# Substitutions in a minibinder against the ribonuclease P protein component

Target, the ribonuclease P protein component from Desulfarculaceae: MTGRDLSLPKTVRLRTRPQYLAVQGDAKRRRSRHFTLLWRPNGLRQSRLGITVTRRVAGAVGRNRVKRLVREFFRHTRAELPSGFDLIVVAAPGAPALSLAQVRQELWELCRNLTPPAPGA

Starting binder, 93 residues: QLRFPDREPSDEELKERKEATDKLVEEAEKSGDIAKYESLVNPAIIYFAIQEDFYDELAKKGDKAAKKTVAVYEDMLDKLWALMDKIDAAKRQ

Predicted complex (target, then binder):
Amino acid sequence: MTGRDLSLPKTVRLRTRPQYLAVQGDAKRRRSRHFTLLWRPNGLRQSRLGITVTRRVAGAVGRNRVKRLVREFFRHTRAELPSGFDLIVVAAPGAPALSLAQVRQELWELCRNLTPPAPGA
Amino acid sequence: QLRFPDREPSDEELKERKEATDKLVEEAEKSGDIAKYESLVNPAIIYFAIQEDFYDELAKKGDKAAKKTVAVYEDMLDKLWALMDKIDAAKRQ
């Protein structure tokens, strides 16, 4: 483990096309200037993160940078966020130019008020 | 392979999706209330972006059909992102 984005284990990542499709089919959505967040309850104790950055947004280096910054946000913030959701972050054009601080600011506003499962229901 | 219910779209499906995208952009730009189209434009962007991202992985492995699909989705996304910029500008007044 080299320390890039390796602090996010597989159990908290969306990895497969069916997992992504399941979220996008019936998810709630929220937009910021440079990101769209999709989220859906997943029935698990932990949230899972998927990230989509297309060629329209950046070349290969820029796409990898955006993914790394988003994963870094999630790793540092997941204890403060609602648990039990599958999340997809889709980057819009302009995202590769953001600083870490700007990425953290936008993603916090998208993620901080997700509706958790009802308490004790 | 059977774990992926979506298949690469046919040439006809790509054409239909491109035509639908062009029509949506035209309708939104002719509208007196372009901001109302966010609810149609944003989901389309998200769907195409997620699909394009997975087809791009196949294209990197040499899949020629996936490369064509990626190019079509990139064109559609370019038009839809440009439209979203206009929608965002209309909402800021």
């Amino acid at each position: 483990m080299t320390g890039r984005d390796l602090s996010l284990p597989k159990t908290v990542r969306l990895r497969t096309r069916p997992q992504y499709l399941a979220v996008q089919g019936d998810a709630k959505r929220r937009r910021s200037r440079h990101f769209t967040l999709l989220w859906r309850p997943n029935g698990l104790r932990q949230s899972r993160l998927g990230i989509t950055v297309t060629r329209r947004v950046a070349g290969a280096v820029g796409r990898n940078r955006v993914k790394r910054l988003v994963r870094e946000f999630f790793r540092h913030t997941r204890a403060e966020l609602p648990s039990g959701f599958d999340l997809i972050v889709v980057a819009a054009p302009g995202a590769p130019a953001l600083s870490l601080a700007q990425v953290r600011q936008e993603l916090w506003e998208l993620c901080r008020n997700l509706t958790p499962p009802a308490p004790g229901a | 392979q059977l774990r992926f219910p979506d298949r690469e779209p046919s040439d006809e499906e790509l054409k239909e999706r491109k035509e639908a995208t062009d029509k949506l952009v035209e309708e939104a730009e002719k509208s007196g209330d372009i901001a109302k189209y966010e609810s149609l434009v944003n989901p389309a962007i998200i769907y195409f972006a997620i699909q394009e991202d997975f087809y791009d992985e196949l294209a990197k492995k040499g899949d020629k059909a996936a490369k064509k699909t990626v190019a079509v989705y990139e064109d559609m996304l370019d038009k839809l992102w440009a439209l979203m910029d206009k929608i965002d500008a209309a909402k800021r007044q």

The site on the target was a strand surface (including T36, L38, T52, I88 and V90), flanked by a helix carrying R17, Y20 and Q24 and ringed by further arginines, among them R29, R31, R55 and R56. The binder met it mainly with helices 2 and 3.

All structures and outcomes here were computed, and none has been checked by experiment. Each candidate was built from and compared with the reference, the best design up to that point.

## F4A, P43R, Y47D and I50P

For this variant, the predicted interface bound far worse. Binder I50 had nestled among target Y20, Q24, T52 and I88, whereas proline reached only I88. The other changed positions lost their packing against target R17, R29 and Q24, and the binder shifted. Proline may have distorted helix 2, though no substitution was isolated.

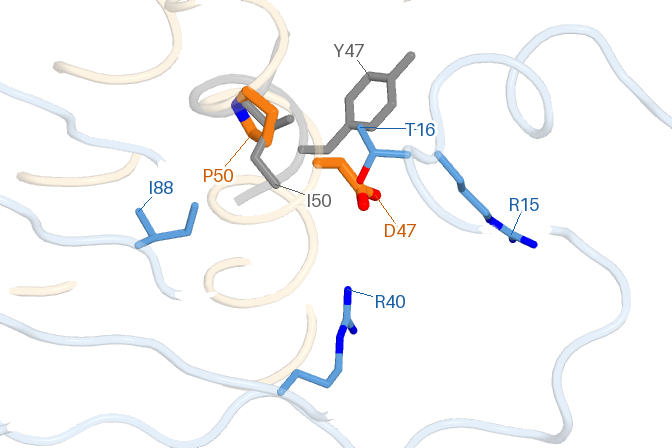
I50P and Y47D near target R15, T16, R40 and I88, with the old binder overlaid on the new pose, old side chains gray, new ones orange and target residues blue. These views use one predicted model apiece and draw its polar contacts as dashes; the text follows the consensus of the predictions, so the two can differ.

## D56E

With D56E, the binder's modelled hold was about unchanged. The longer acid on helix 2 kept the packing and salt bridge with target R55 but lost the bridge to target R63, which therefore seemed dispensable. The reference stayed.

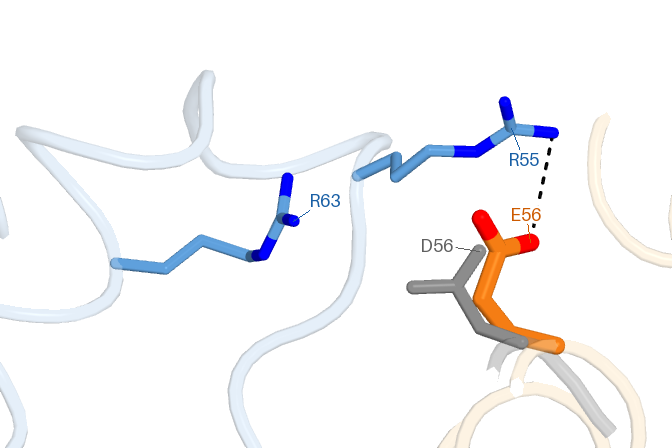
D56E beside target R55 and R63.

## D88P

Our model suggested that D88P greatly hindered recognition. The helix 3 aspartate had formed a salt bridge with target R31. Proline made no lasting contact, and binder M84 also lost touch with R31. A disturbed helix probably compounded the missing charge.

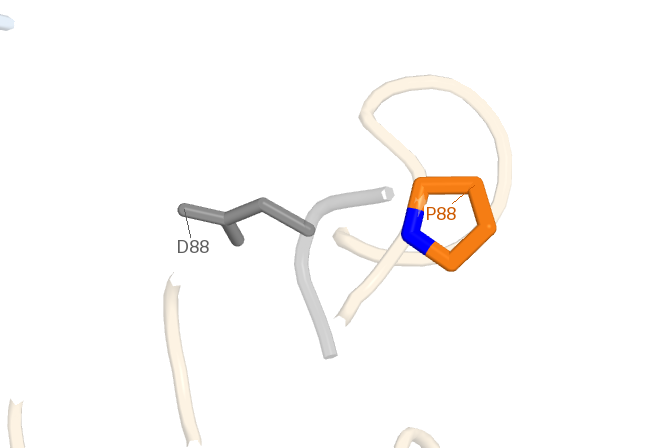
D88P, with the old binder overlaid on the new pose and no target residue close enough to draw.

## L2I

Put simply, L2I left the binder predicted to stick much as before, and it was not kept. Neither side chain, in the N-terminal loop, engaged the target steadily. Nearby binder F4 left target R17 at no apparent cost.

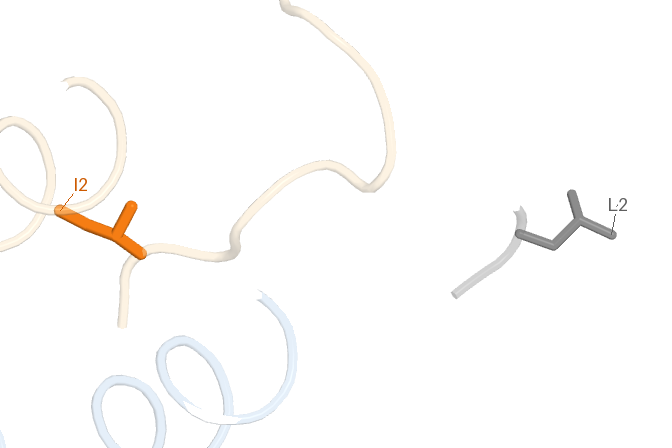
L2I, with the old binder overlaid on the new pose and no target residue within drawing range.

## N42W, Q51L, E74Q and W81V

This candidate was predicted to bind far worse, and could not be placed reliably on the target. Binder N42 and Q51 had hydrogen-bonded to target T36 and R17, E74 had paired with target R55, and W81 had covered target A92 and P93. Crowding at 42 or lost bulk at 81 might have contributed.

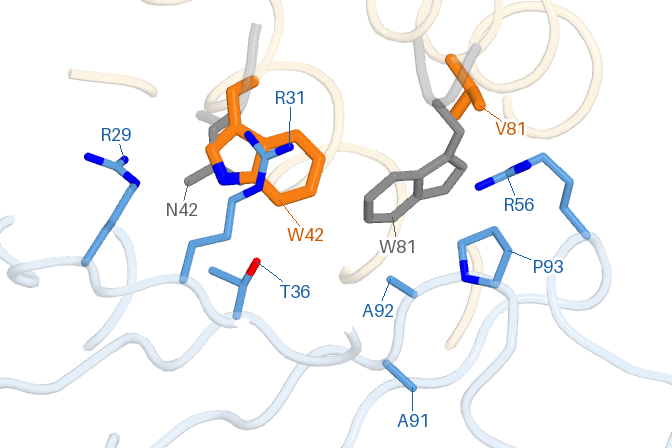
N42W and W81V with target R29, R31, T36, R56, A92 and P93.

## D88K

With D88K, the computed hold loosened. Lysine gave up the salt bridge to target R31 and only brushed target R33. Since lysine suits helices, this suggested that the acid itself mattered.

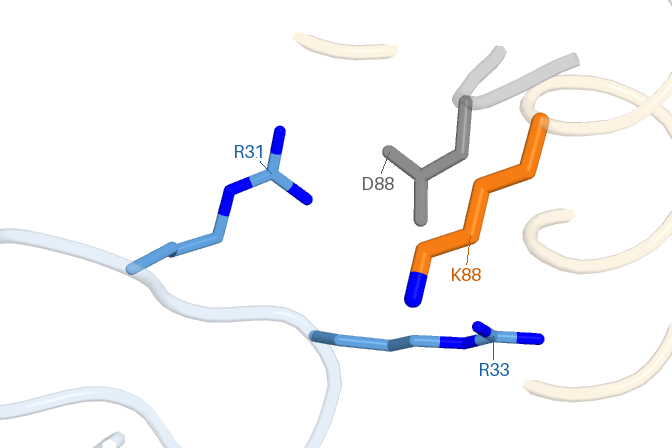
D88K near target R31 and R33.

## E38R

The model indicated that E38R severely hindered recognition. A salt bridge from helix 2 to target R31 became a meeting of positive charges, and binder N42 no longer rested against R31. Repulsion was the likely cause.

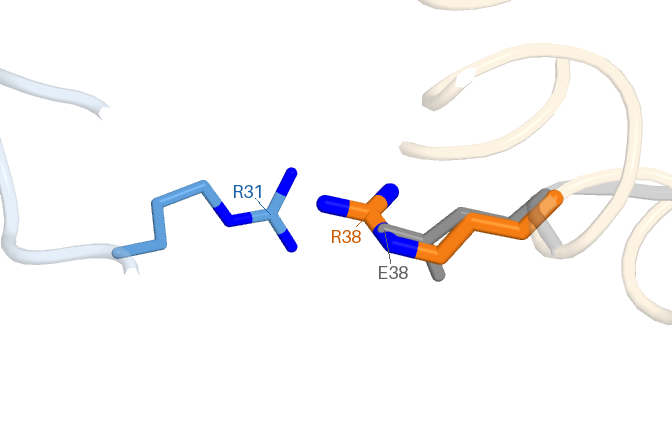
E38R beside target R31, with the old binder overlaid on the new pose.

## E74A

In short, E74A made the binder stick more tightly in the prediction, and it became the reference. The helix 3 glutamate had lain against target R55 in a salt bridge, while alanine made no steady contact. Binder I50 picked up target V90, but it had also done so with D56E, so the contacts did not explain the gain. Alanine's preference for helices may have helped.

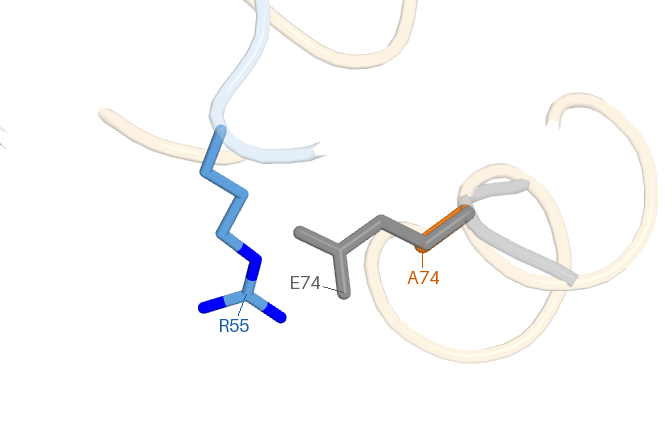
E74A near target R55.

## I46L, I50V and L77E

For this variant, the modelled interface bound far worse. On helix 2, L46 no longer reached target L38, and the shorter V50 lost target V90. On helix 3, E77 only grazed target T54, as leucine had. The nonpolar patch may demand a precise fit, although the new charge could also have been responsible.

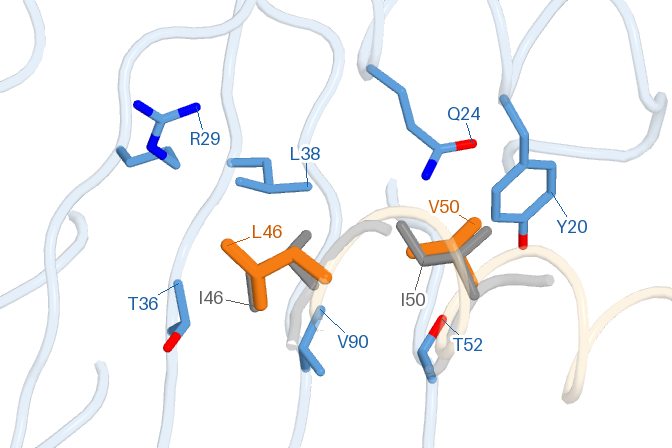
I50V and I46L among target Y20, Q24, T36, L38, T52 and V90.

## E38R, F54D, D78F and D88E

With these substitutions, the predicted hold loosened drastically, and no dependable pose emerged. Binder E38 and D88 had paired with target R31, D78 with target R56, and F54 had lain against target T16, R17 and Y20. E38R had been very damaging alone, so little could be learned about the others.

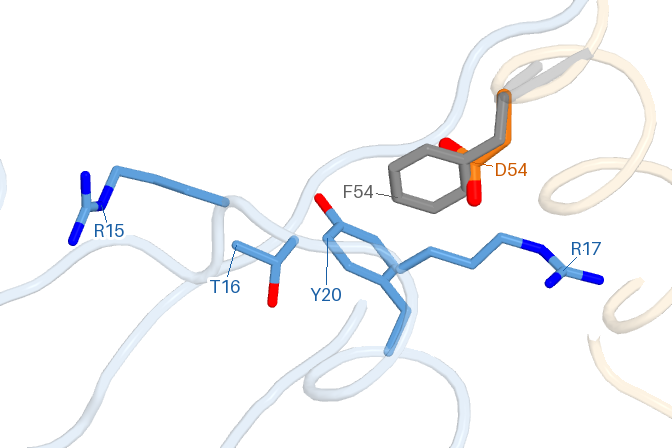
F54D near target R15, T16, R17 and Y20, with the variant overlaid on the earlier design's pose.

## P43E, D53E and Y55S

Our model suggested that these helix 2 substitutions enhanced recognition, and the candidate became the reference. E43 kept proline's contact with target R29 and added a salt bridge. E53 stayed against target T52 while reaching target K67 and the V53 backbone. S55 gave up a hydrogen bond to target R17, but binder E8 now paired with that arginine. Better charge matching plausibly helped, though the credit could not be divided.

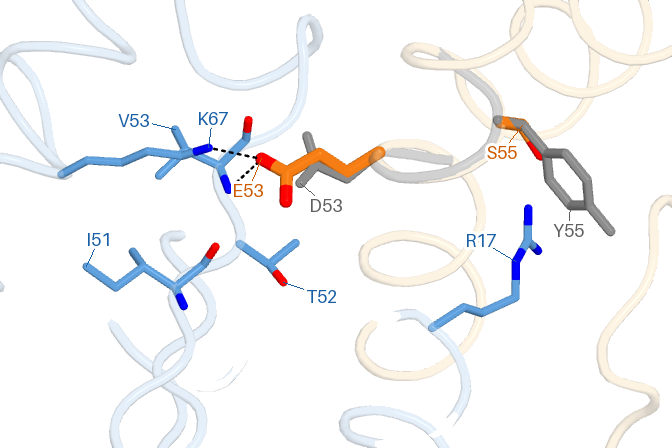
D53E and Y55S with target R17, T52, V53 and K67.

## Q1R, E43D and M84K

Put simply, this candidate was expected to stick less tightly. D43 kept the salt bridge to target R29 but lost the packing, and K84 put a positive charge where methionine had cushioned target R31. Either could have hurt. Binder position 1 had little contact before or after.

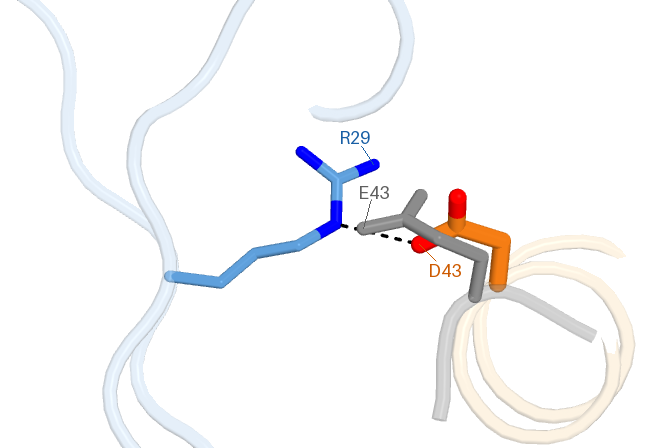
E43D beside target R29.

## D88Y

The D88Y variant was predicted to bind worse. Tyrosine leaned on target R31 and hydrogen-bonded to it, but the salt bridge was gone, as was binder N42's bond to target T36. Neutral contact apparently could not replace the charge.

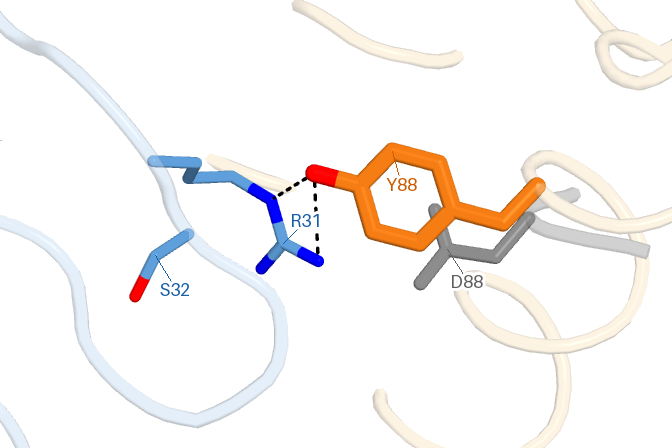
D88Y near target R31 and S32.

## M84D

With M84D, the modelled hold loosened. Aspartate traded methionine's packing against target R31 for a salt bridge, and binder N42 switched its hydrogen bond from target T36 to R31. With binder E38 and D88 already there, nonpolar cover was probably worth more than another acid.

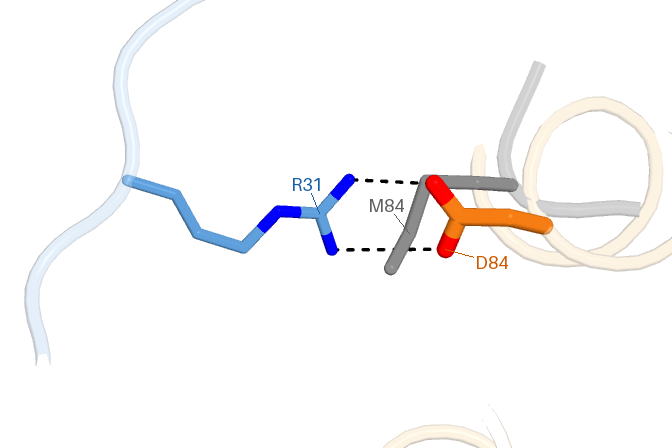
M84D beside target R31.

## A49T

The model indicated that A49T hindered recognition. The helix 2 alanine had only skimmed target T52, T54 and V90. Threonine pressed against these and target V53, with a backbone hydrogen bond to T52. However, binder I50 lost target T52 and binder E53 lost its bond to the target V53 backbone, so the added bulk may have displaced its neighbours.

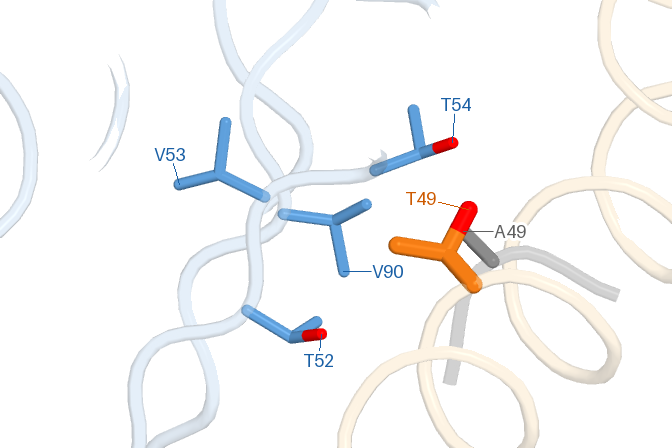
A49T against target T52, V53, T54 and V90.

## D6T, E53Y and F54Q

In short, this binder was predicted to stick far less tightly. T6 lost aspartate's salt bridge to target R17. Y53 rested on target T52 and V53 but lost glutamate's polar links. Q54 abandoned target T16, R17 and Y20, and the missing aromatic ring was a plausible, though unisolated, cause.

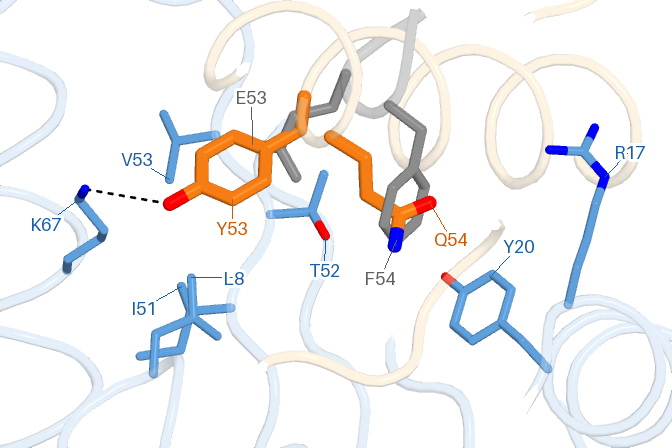
E53Y and F54Q with target R17, Y20, T52, V53 and K67.

## F4Y, R7G and E53D

For this variant, the computed interface bound about the same, so the reference stayed. Binder loop positions 4 and 7 had been marginal contacts. D53 still touched target T52 but no longer reached target K67 or the V53 backbone, suggesting that those links were not essential.

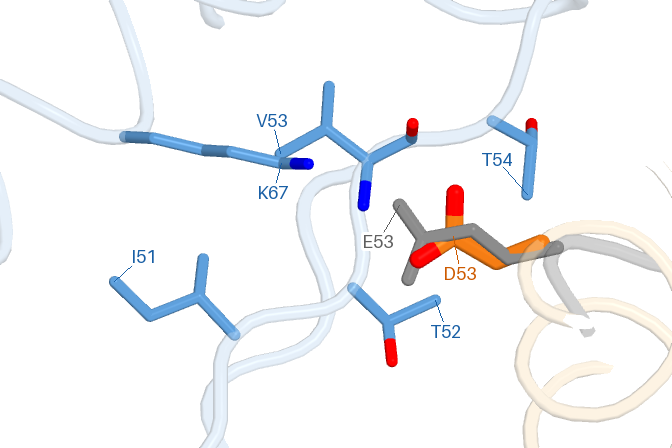
E53D near target T52, V53, T54 and K67.

## D6Q, F54Y and L77Y

With these substitutions, the predicted hold loosened. Q6 lost the salt bridge to target R17, and Y54 kept R17 but lost target T16 and Y20. Y77 gained contact with target R56, which evidently did not compensate. Even an added hydroxyl may have unsettled the ring at 54.

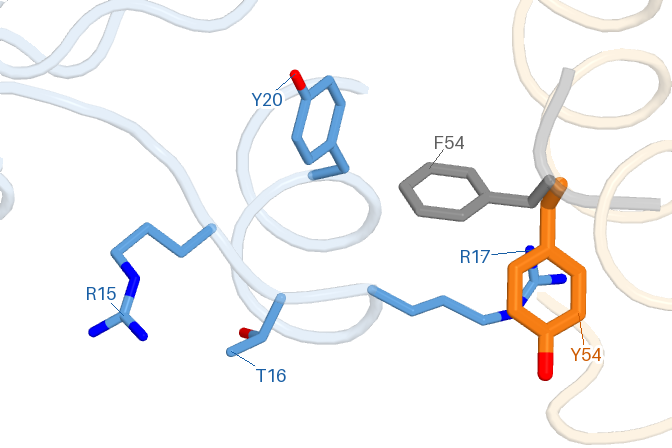
F54Y beside target R15, T16, R17 and Y20.

## Q51N, E52A, E53S and D56E

Our model suggested that these helix 2 substitutions enhanced recognition, and they were kept. N51 preserved the hydrogen bond to target R17. A52 and S53 largely withdrew from target T54 and T52, and the salt bridge to target K67 disappeared. E56 exchanged its salt bridge with target R55 for a hydrogen bond to that residue's backbone, lying along both T54 and R55. D56E alone had made little difference earlier, so smaller neighbours may have let it settle differently.

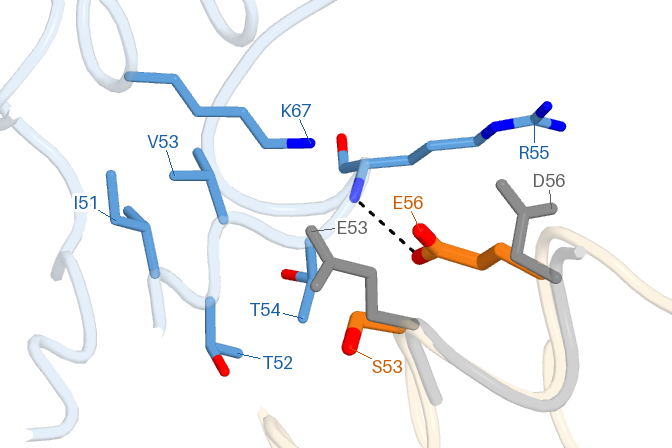
D56E and E53S with target T52, V53, T54, R55 and K67.

## The final design

That last candidate was the best overall. It carried P43E, Q51N, E52A, D53S, Y55S, D56E and E74A, and was predicted to bind far better than the start, with a confidently modelled interface.

Final binder: QLRFPDREPSDEELKERKEATDKLVEEAEKSGDIAKYESLVNEAIIYFAINASFSEELAKKGDKAAKKTVAVYADMLDKLWALMDKIDAAKRQ

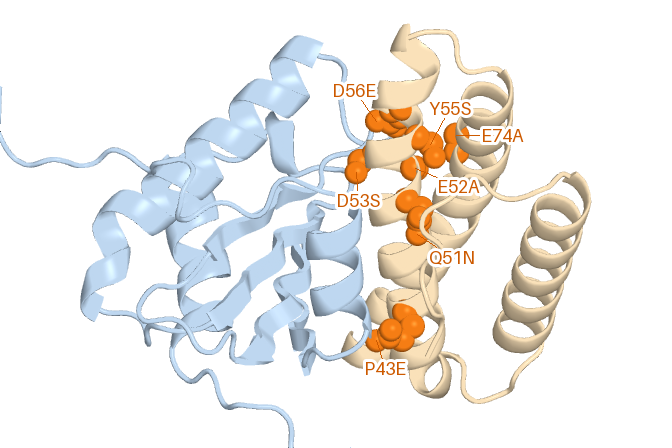
The final complex, with the target pale blue, the binder pale orange and side chains that differ from the start as orange spheres.

## What this target wants

The predictions favored a nonpolar centre with well-placed acids around it. The best design kept binder I46 over target T36 and L38, I50 against target Y20, Q24 and T52, F54 against target T16, R17 and Y20, and W81 over target V57, A92 and P93. These positions were only changed in groups, so their individual importance remained an inference.

The clearest evidence concerned target R31, where the predictions favored acids at binder 38 and 88 and nonpolar methionine at 84. Binder N42 lay alongside, hydrogen-bonding to target T36. Binder E8, E43, D78 and D85 paired with target R17, R29, R56 and R33, respectively. Near target T52 to R55, the favored arrangement had small residues at binder 49, 52, 53 and 74, with glutamate at 56.

The predictions argued against positive charge near target R31, proline within the contacting stretches of helix, and extra bulk at binder 49. They also warned against simply collecting salt bridges: M84D added one and was predicted to bind worse, while E74A removed one and was predicted to bind better.